The binder in this run covers a largely hydrophobic helical face, and the exposed edge of a neighbouring β-strand, on a glycosyltransferase family 25 protein from Acinetobacter bereziniae. All structures and binding outcomes here are computed predictions, not measurements.

Target sequence, possibly one domain of the protein: MNFVISLASAKERRLHIVNEFQAQNIEFIFFDAIQPEQISSMEEKYGISLINSGLTAGEKACFFSHVEIWNIAVSKEMKYIAIFEDDVFFS

Starting design, an 89-residue minibinder: DPDRRPLQVWVLDDDGRLVEVRATAPFPDGLSVVTASADLEENLSSARRPRLDGYLDRLRAAGAEILAVFASGPRVFVAVLSDEPLVLR

Modelled complex:
């Protein structure tokens, strides 16, 4: 399964991704990117502390977006996944 | 569960060293992850690539299984599964 990390509010970027993936006949689902205000709840959910990591809020949110996708894949018994950021272009 | 190992996260810092960020959640074996992004491609096409590859080799030699490598800007994250504490120099 292919996941594309994207802000739920980024409608124009999501439309671009849909067009790119459809042109390549690639199936995918969007993942709503974790936002900075969700970081504390993600740390509690996974038992992972990033307080002393030196990471920015955006970097922590990116990290937790990937962690959430891995757990979705496990819960759905997927063995192989690809994770794309919404800045990817196919040539 | 014998199919679960601690998840550990490492970050390539500003000095080009791989530093453990800390993660303790057990994670199941068997998931394969491929990541694609402009940030990751930039890091893999830079002078940082050989240093990252060296750290990945050292993690594997220490018994870790690489779950994923991904990036946010210049920050490269390496997520691994390992039963043992890892020490890198």
């Amino acid at each position: 399964m292919n996941f594309v990390i994207s802000l739920a509010s980024a409608k124009e970027r999501r439309l671009h991704i849909v067009n790119e993936f459809q042109a390549q006949n690639i199936e995918f689902i969007f993942f709503d990117a974790i936002q900075p205000e969700q970081i504390s709840s993600m740390e509690e959910k996974y038992g992972i502390s990033l307080i002393n990591s030196g990471l920015t809020a955006g970097e922590k949110a990116c990290f937790f977006s990937h962690v959430e996708i891995w757990n979705i894949a496990v819960s759905k018994e997927m063995k192989y996944i690809a994770i794309f950021e919404d800045d990817v272009f196919f040539s | 569960d014998p199919d679960r190992r601690p998840l550990q996260v490492w970050v390539l810092d500003d000095d080009g060293r791989l530093v453990e960020v800390r993660a303790t959640a057990p994670f199941p074996d068997g998931l394969s992850v491929v990541t694609a992004s402009a940030d990751l491609e930039e890091n893999l096409s830079s002078a940082r690539r050989p240093r990252l590859d060296g750290y990945l080799d050292r993690l594997r030699a220490a018994g870790a299984e690489i779950l994923a490598v991904f990036a946010s800007g210049p920050r490269v994250f390496v997520a691994v599964l390992s039963d043992e504490p890892l020490v890198l120099r």

Every mutation is in the binder. Each mutant is built on, and compared with, the working design, the best one so far.

## Positions 70 and 77

Do Phe70 to Tyr and Phe77 to Glu strengthen, weaken or preserve predicted binding?

Prediction: They weaken it greatly.

Binder Phe70, in strand 4, rests against target Phe63, His66 and Trp70, while Phe77, in strand 5, meets target Leu55, Glu59 and Phe63. The mutant cannot be placed reliably. Burying a hydroxyl could be costly, as could putting a negative charge beside target Glu59.

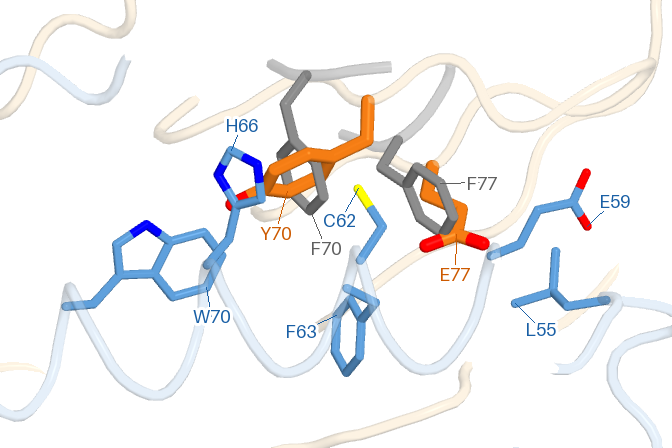
Phe70 to Tyr and Phe77 to Glu, overlaid on the earlier pose near target Glu59, Phe63 and Trp70, with old side chains gray, new ones orange and target residues blue. These views use one predicted model apiece and draw its polar contacts as dashes; only those that persist from model to model count as bonds in the text.

## Positions 23 and 38

Do Ala23 to Gly and Ala38 to Met loosen the binder's predicted hold?

Prediction: No, the hold is about the same.

Loop residue 23 goes from no stable contact to grazing target Ile48. Met38, in helix 1, keeps alanine's packing and backbone hydrogen bond with target Asp87, and its extra length finds no new partner. Neither mutation is kept.

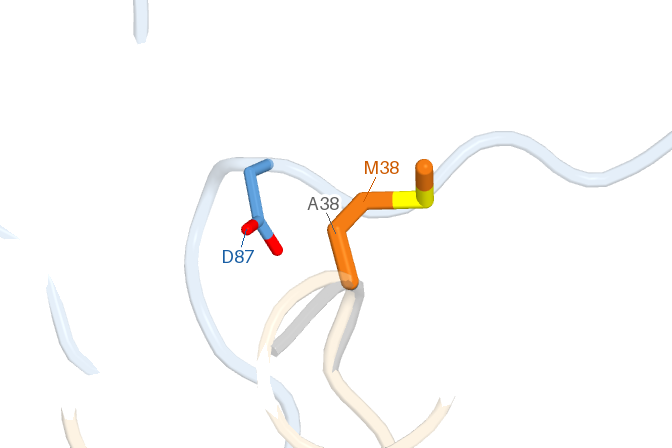
Ala38 to Met beside target Asp87.

## Positions 70 and 77 again

Do Phe70 to Tyr and Phe77 to Ala hurt or help predicted binding?

Prediction: They hurt badly.

Again no trustworthy pose emerges. Alanine is uncharged, so charge repulsion cannot account for both results at these positions. Both mutants lose the Phe77 ring and gain the Tyr70 hydroxyl, and either could be responsible.

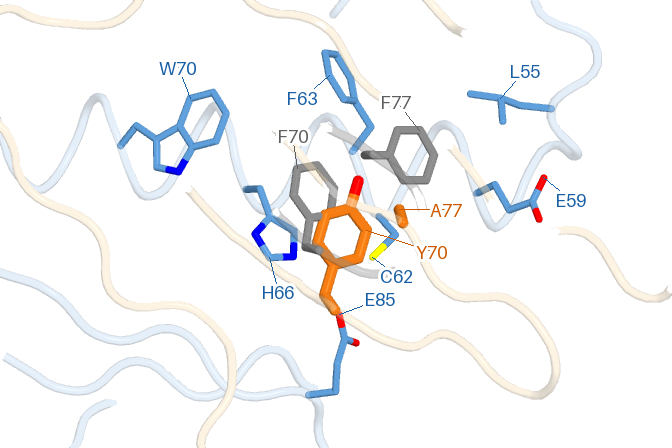
Phe70 to Tyr and Phe77 to Ala near target Leu55, Phe63, His66 and Trp70.

## Positions 11 and 72

Compared with the working design, do Val11 to Glu and Ser72 to Asn improve predicted binding?

Prediction: No, binding is on a par.

Position 11, in strand 1, loses its packing on target Leu55. In strand 4, Asn72 hydrogen-bonds to target Glu59, where serine packed against Glu59 and Cys62. The binder shifts, gaining contact with target Phe63 but losing a backbone bond to target Glu85. Gains and losses seem to cancel, and the working design stays.

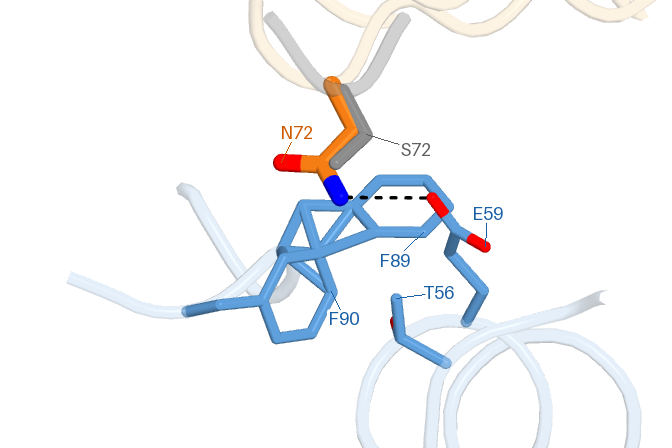
Ser72 to Asn near target Thr56 and Glu59, with the old binder overlaid on the new pose.

## Positions 32 and 71

If we change Ser32 to Pro and Ala71 to Thr, do we lose predicted affinity?

Prediction: Yes, it falls sharply.

Binder Ser32, in strand 3, forms backbone hydrogen bonds with target Lys79 and Ile81, helping join the two proteins' strands. Proline lacks an amide hydrogen and suits strands poorly, which may be why no convincing pose is found. Threonine might also crowd position 71, where alanine just brushes target Cys62 and Glu85.

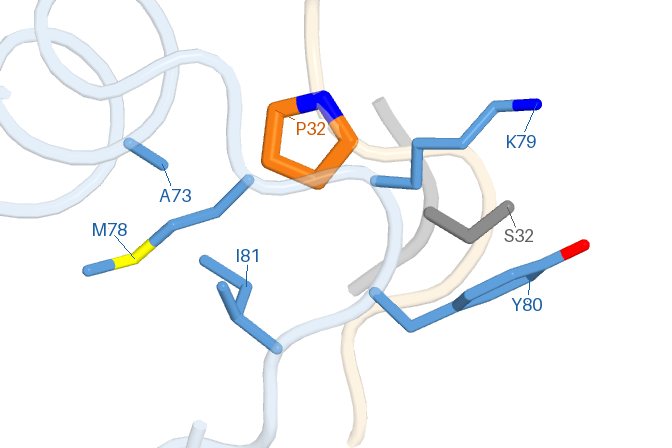
Ser32 to Pro beside target Lys79, Tyr80 and Ile81.

## Positions 9 and 31

What is the best estimate for Val9 to Ala with Leu31 to Phe: stronger, weaker or preserved binding?

Prediction: Preserved, by this estimate.

Ala9, in strand 1, still reaches target Phe63. Loop residue Phe31 meets target Trp70, Ala73 and Ile81, as leucine does. These sites appear to tolerate hydrophobic groups of different sizes, but the pair is not adopted.

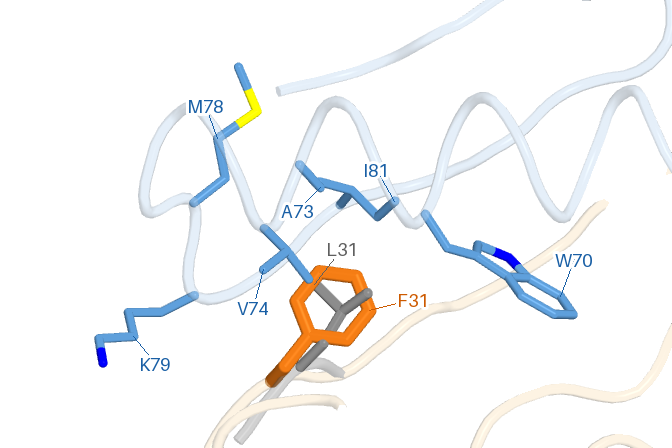
Leu31 to Phe among target Trp70, Ala73 and Ile81.

## Positions 72 and 74

Do Ser72 to Tyr and Pro74 to Arg reduce the modelled hold on the target?

Prediction: No, the hold becomes firmer.

Tyr72 keeps serine's contacts with target Glu59 and Cys62 and extends to Gly58, whose lack of a side chain leaves room for a ring. Binder Phe70 now reaches target Cys62 too. Loop position 74 has no lasting contact before or after, so tyrosine is the likelier cause, though it is not tested alone. Both mutations enter the working design.

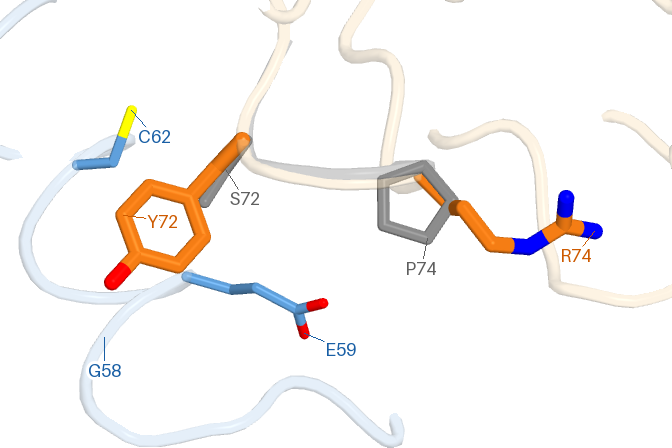
Ser72 to Tyr and Pro74 to Arg, with target Gly58, Glu59 and Cys62.

## Positions 70 and 71

Do Phe70 to Leu and Ala71 to Gly hurt or help in the model?

Prediction: They hurt, by a wide margin.

Binder Phe70 spans target Cys62, Phe63, His66 and Trp70, but leucine retains only His66. Binder Phe77 also loses target Phe63. A broad, flat ring probably fills this site better, although glycine at 71 may additionally loosen strand 4.

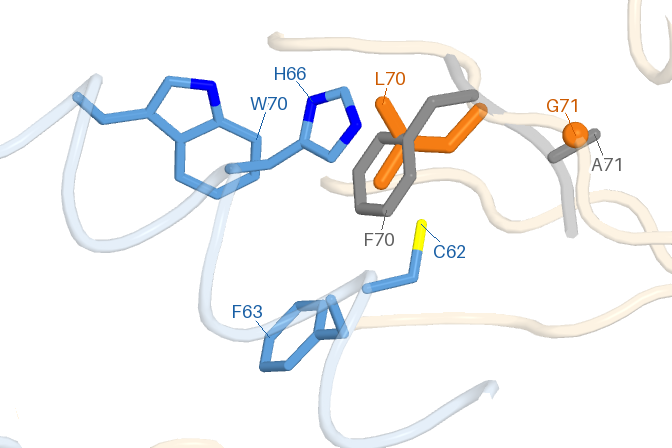
Phe70 to Leu and Ala71 to Gly facing target Cys62, Phe63, His66 and Trp70.

## Positions 33 and 36

Is predicted binding improved in the version with Val33 to Ile and Ala36 to Phe?

Prediction: No, it is roughly level.

Both sit in strand 3. Ile33 keeps target Trp70 and Ile81 but loses Ile83. Phe36 preserves alanine's backbone bonds to target Ile83 and Glu85 and its packing on Phe84. The strand pairing survives, and the added bulk earns no place in the working design.

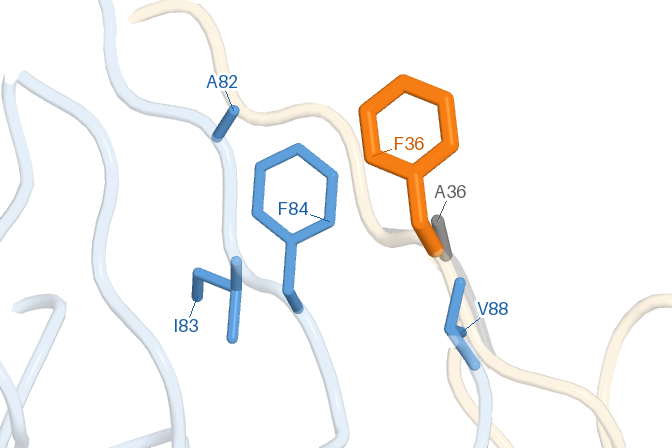
Ala36 to Phe beside target Ile83 and Phe84.

## Positions 25 and 27

If we change Ala25 to Leu and Phe27 to Gly, does predicted affinity drop?

Prediction: No, we gain affinity.

In this binder loop, Ala25 only skims target Tyr46, whereas leucine nestles against Tyr46, Ile48 and Val67. Gly27 gives up phenylalanine's contacts with target Trp70 and Val74, and binder Pro28 loses Val74 as well. The new hydrophobic packing plausibly outweighs those losses, or glycine may help the loop settle. Both mutations are carried forward.

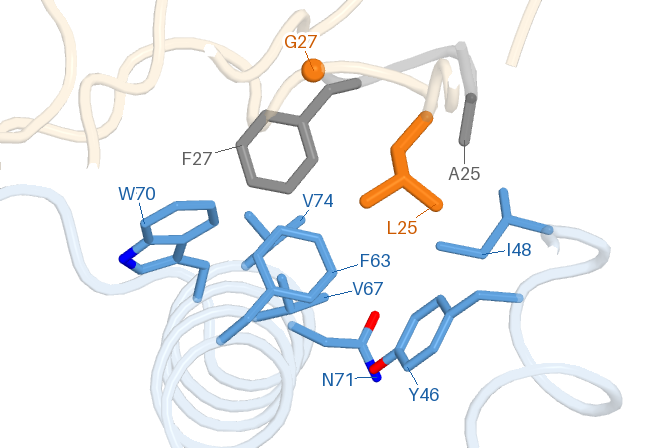
Ala25 to Leu and Phe27 to Gly near target Tyr46, Ile48, Val67, Trp70 and Val74.

## Positions 75 and 77

Do Arg75 to Met and Phe77 to Ile strengthen, weaken or preserve modelled binding?

Prediction: They weaken it.

Met75, in strand 5, still lies against target Leu55 and Glu59 but cannot make arginine's salt bridge to Glu59. Ile77 keeps target Phe63 while trading Leu55 and Glu59 for Cys62 and His66. The pose shifts, drawing binder Leu25 off target Ile48 and Val67. New contacts from strand 1 apparently fail to compensate.

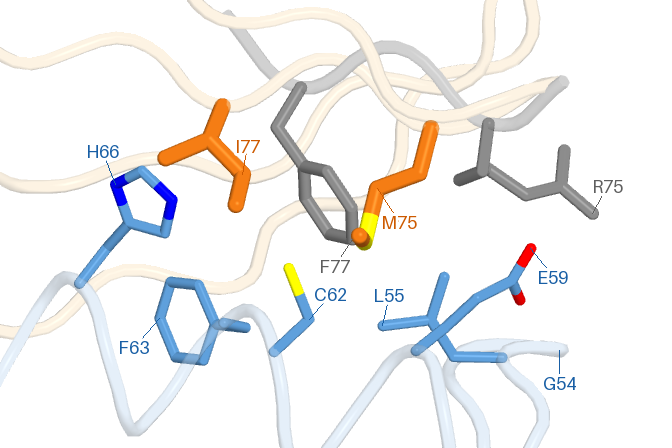
Arg75 to Met and Phe77 to Ile near target Leu55, Glu59, Cys62 and Phe63.

## Positions 30 and 34

Is the predicted hold reduced by Gly30 to Ser and Val34 to Ala?

Prediction: No, it is essentially unaffected.

Loop position 30 stays at the fringe, near target Lys79. Ala34 retains valine's backbone bonds to target Ile81 and Ile83 and adds contact with Ala82, suggesting that its main chain matters most. The working design is unchanged.

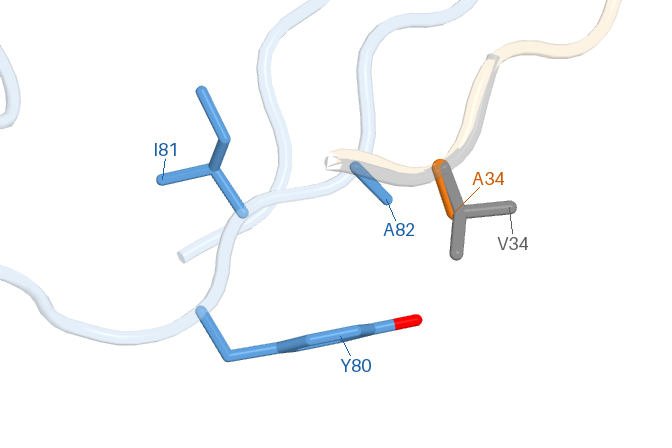
Val34 to Ala beside target Tyr80, Ile81 and Ala82.

## Positions 30 and 37

Do Gly30 to Gln and Ser37 to Lys help or hurt computed binding?

Prediction: They hurt.

Gln30, like glycine, hardly meets target Lys79. Lysine might seem a good partner for target Glu85, but it loses even the packing that Ser37 has there, just past strand 3. Binder Ala36 and Ala38 also lose their backbone bonds to target Glu85 and Asp87, so this end of the pairing appears to fray.

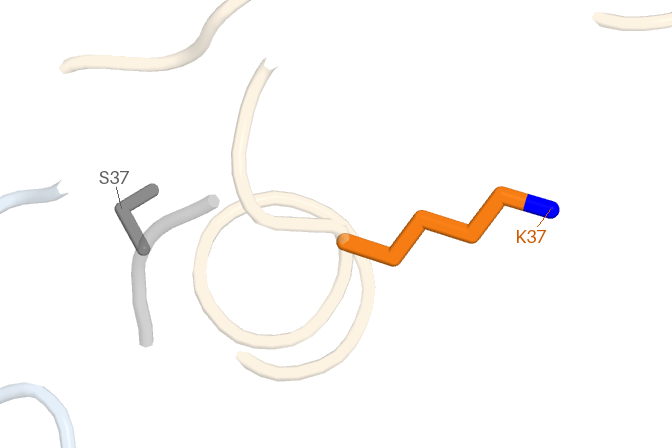
Ser37 to Lys, with the old binder overlaid on the new pose and no target residue close enough to draw.

## Positions 25 and 72

Against the working design, do Leu25 to Ala and Tyr72 to Leu improve predicted binding?

Prediction: No, binding declines steeply.

Ala25 loses leucine's grip on target Tyr46, Ile48 and Val67. The binder docks differently, with residue 72 leaving target Gly58, Glu59 and Cys62 for Tyr46, Trp70 and Asn71. This fits Leu25 and Tyr72 acting as anchors, without separating their contributions.

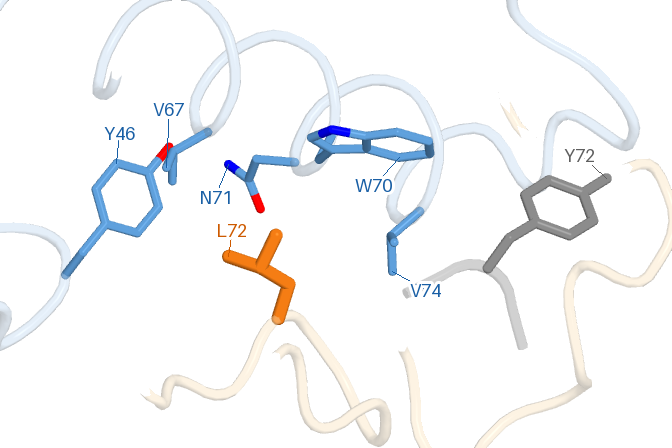
Tyr72 to Leu near target Tyr46, Trp70 and Asn71, with the old binder overlaid on the new pose.

## Positions 22 and 23

Do Arg22 to Asp and Ala23 to Val cost us predicted affinity?

Prediction: No, affinity rises.

Loop position 22 makes glancing contact with target Ser49 either way, and position 23 packs on target Ile48 before and after. Valine may cover Ile48 more fully, but the contacts do not explain the gain. Both mutations join the working design.

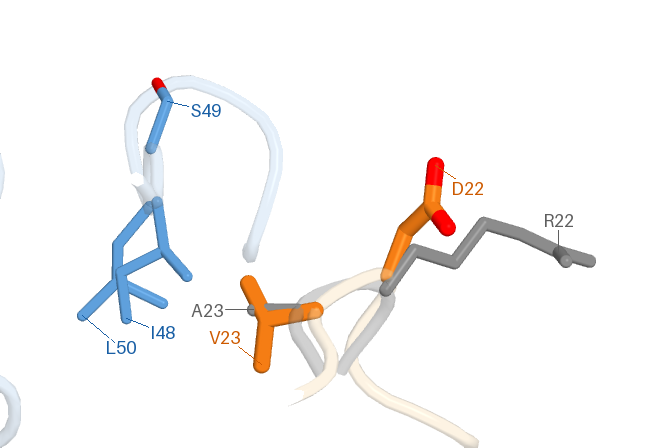
Arg22 to Asp and Ala23 to Val beside target Ile48, Ser49 and Leu50.

## Positions 21 and 32

By the model's estimate, do Val21 to Arg and Ser32 to Leu strengthen, weaken or preserve binding?

Prediction: They weaken it.

Loop residue Val21 lightly touches target Leu50 and Ser53, while arginine packs on Ser53 and hydrogen-bonds to its backbone. Leu32 keeps serine's strand pairing and contact with target Tyr80. Binder Arg75 loses target Leu55, but the cause of the decline is unclear.

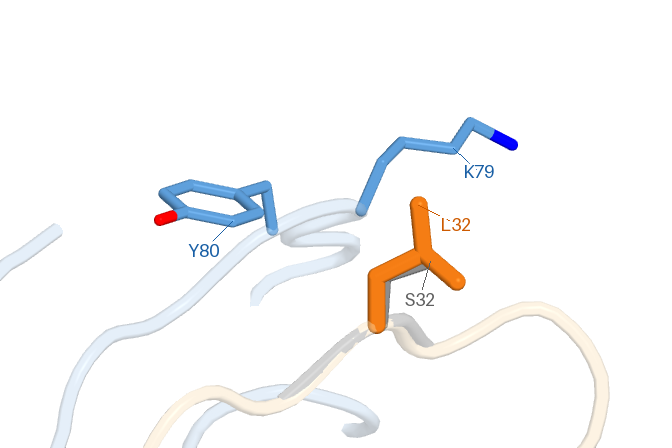
Ser32 to Leu beside target Lys79 and Tyr80.

## Positions 32 and 34

Do Ser32 to Lys and Val34 to Tyr lessen the binder's expected hold?

Prediction: No, the hold is much the same.

Both keep their backbone bonds to the target strand. Lys32 still rests on target Tyr80, and Tyr34 adds packing on target Ala82 and Phe84 without evident benefit. The pair is left out.

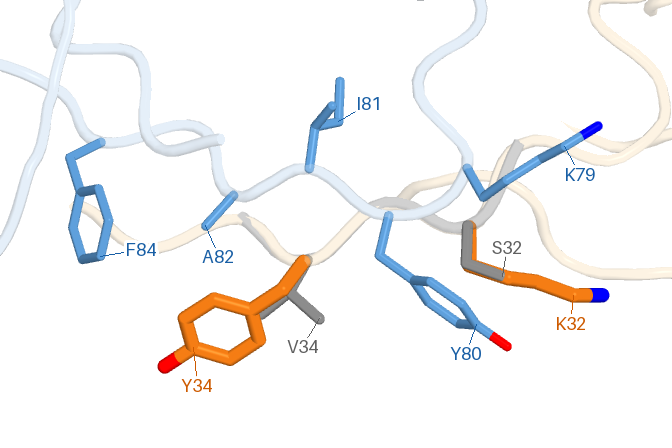
Ser32 to Lys and Val34 to Tyr along target Lys79, Tyr80, Ile81, Ala82 and Phe84.

## What the predictions favor

The best design carries Arg22 to Asp, Ala23 to Val, Ala25 to Leu, Phe27 to Gly, Ser72 to Tyr and Pro74 to Arg. It is predicted to bind far better than the start, with a confidently modelled interface.

Final sequence: DPDRRPLQVWVLDDDGRLVEVDVTLPGPDGLSVVTASADLEENLSSARRPRLDGYLDRLRAAGAEILAVFAYGRRVFVAVLSDEPLVLR

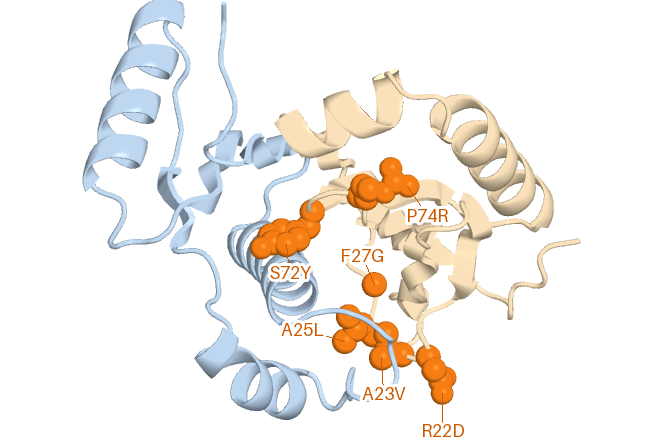
The final complex, with the target pale blue, the binder pale orange and side chains that differ from the start as orange spheres.

Because mutations come in pairs, each position's role is an inference. On the target's helical face, the predictions favor phenylalanine at binder positions 70 and 77, around target Phe63. Beside these they favor Tyr72 over target Gly58 and Cys62, and Arg75 paired with target Glu59. Hydrophobic loop residues, Val23 and Leu25, extend the interface over target Tyr46, Ile48 and Val67, while binder Leu7, Leu31 and Leu67 cover target Trp70.

Along the target's strand edge, the predictions favor intact backbone bonds from binder positions 32, 34, 36 and 38, where varied side chains fit. They argue against proline at 32, lysine at 37, replacing the central phenylalanines, and trimming Leu25 and Tyr72 together.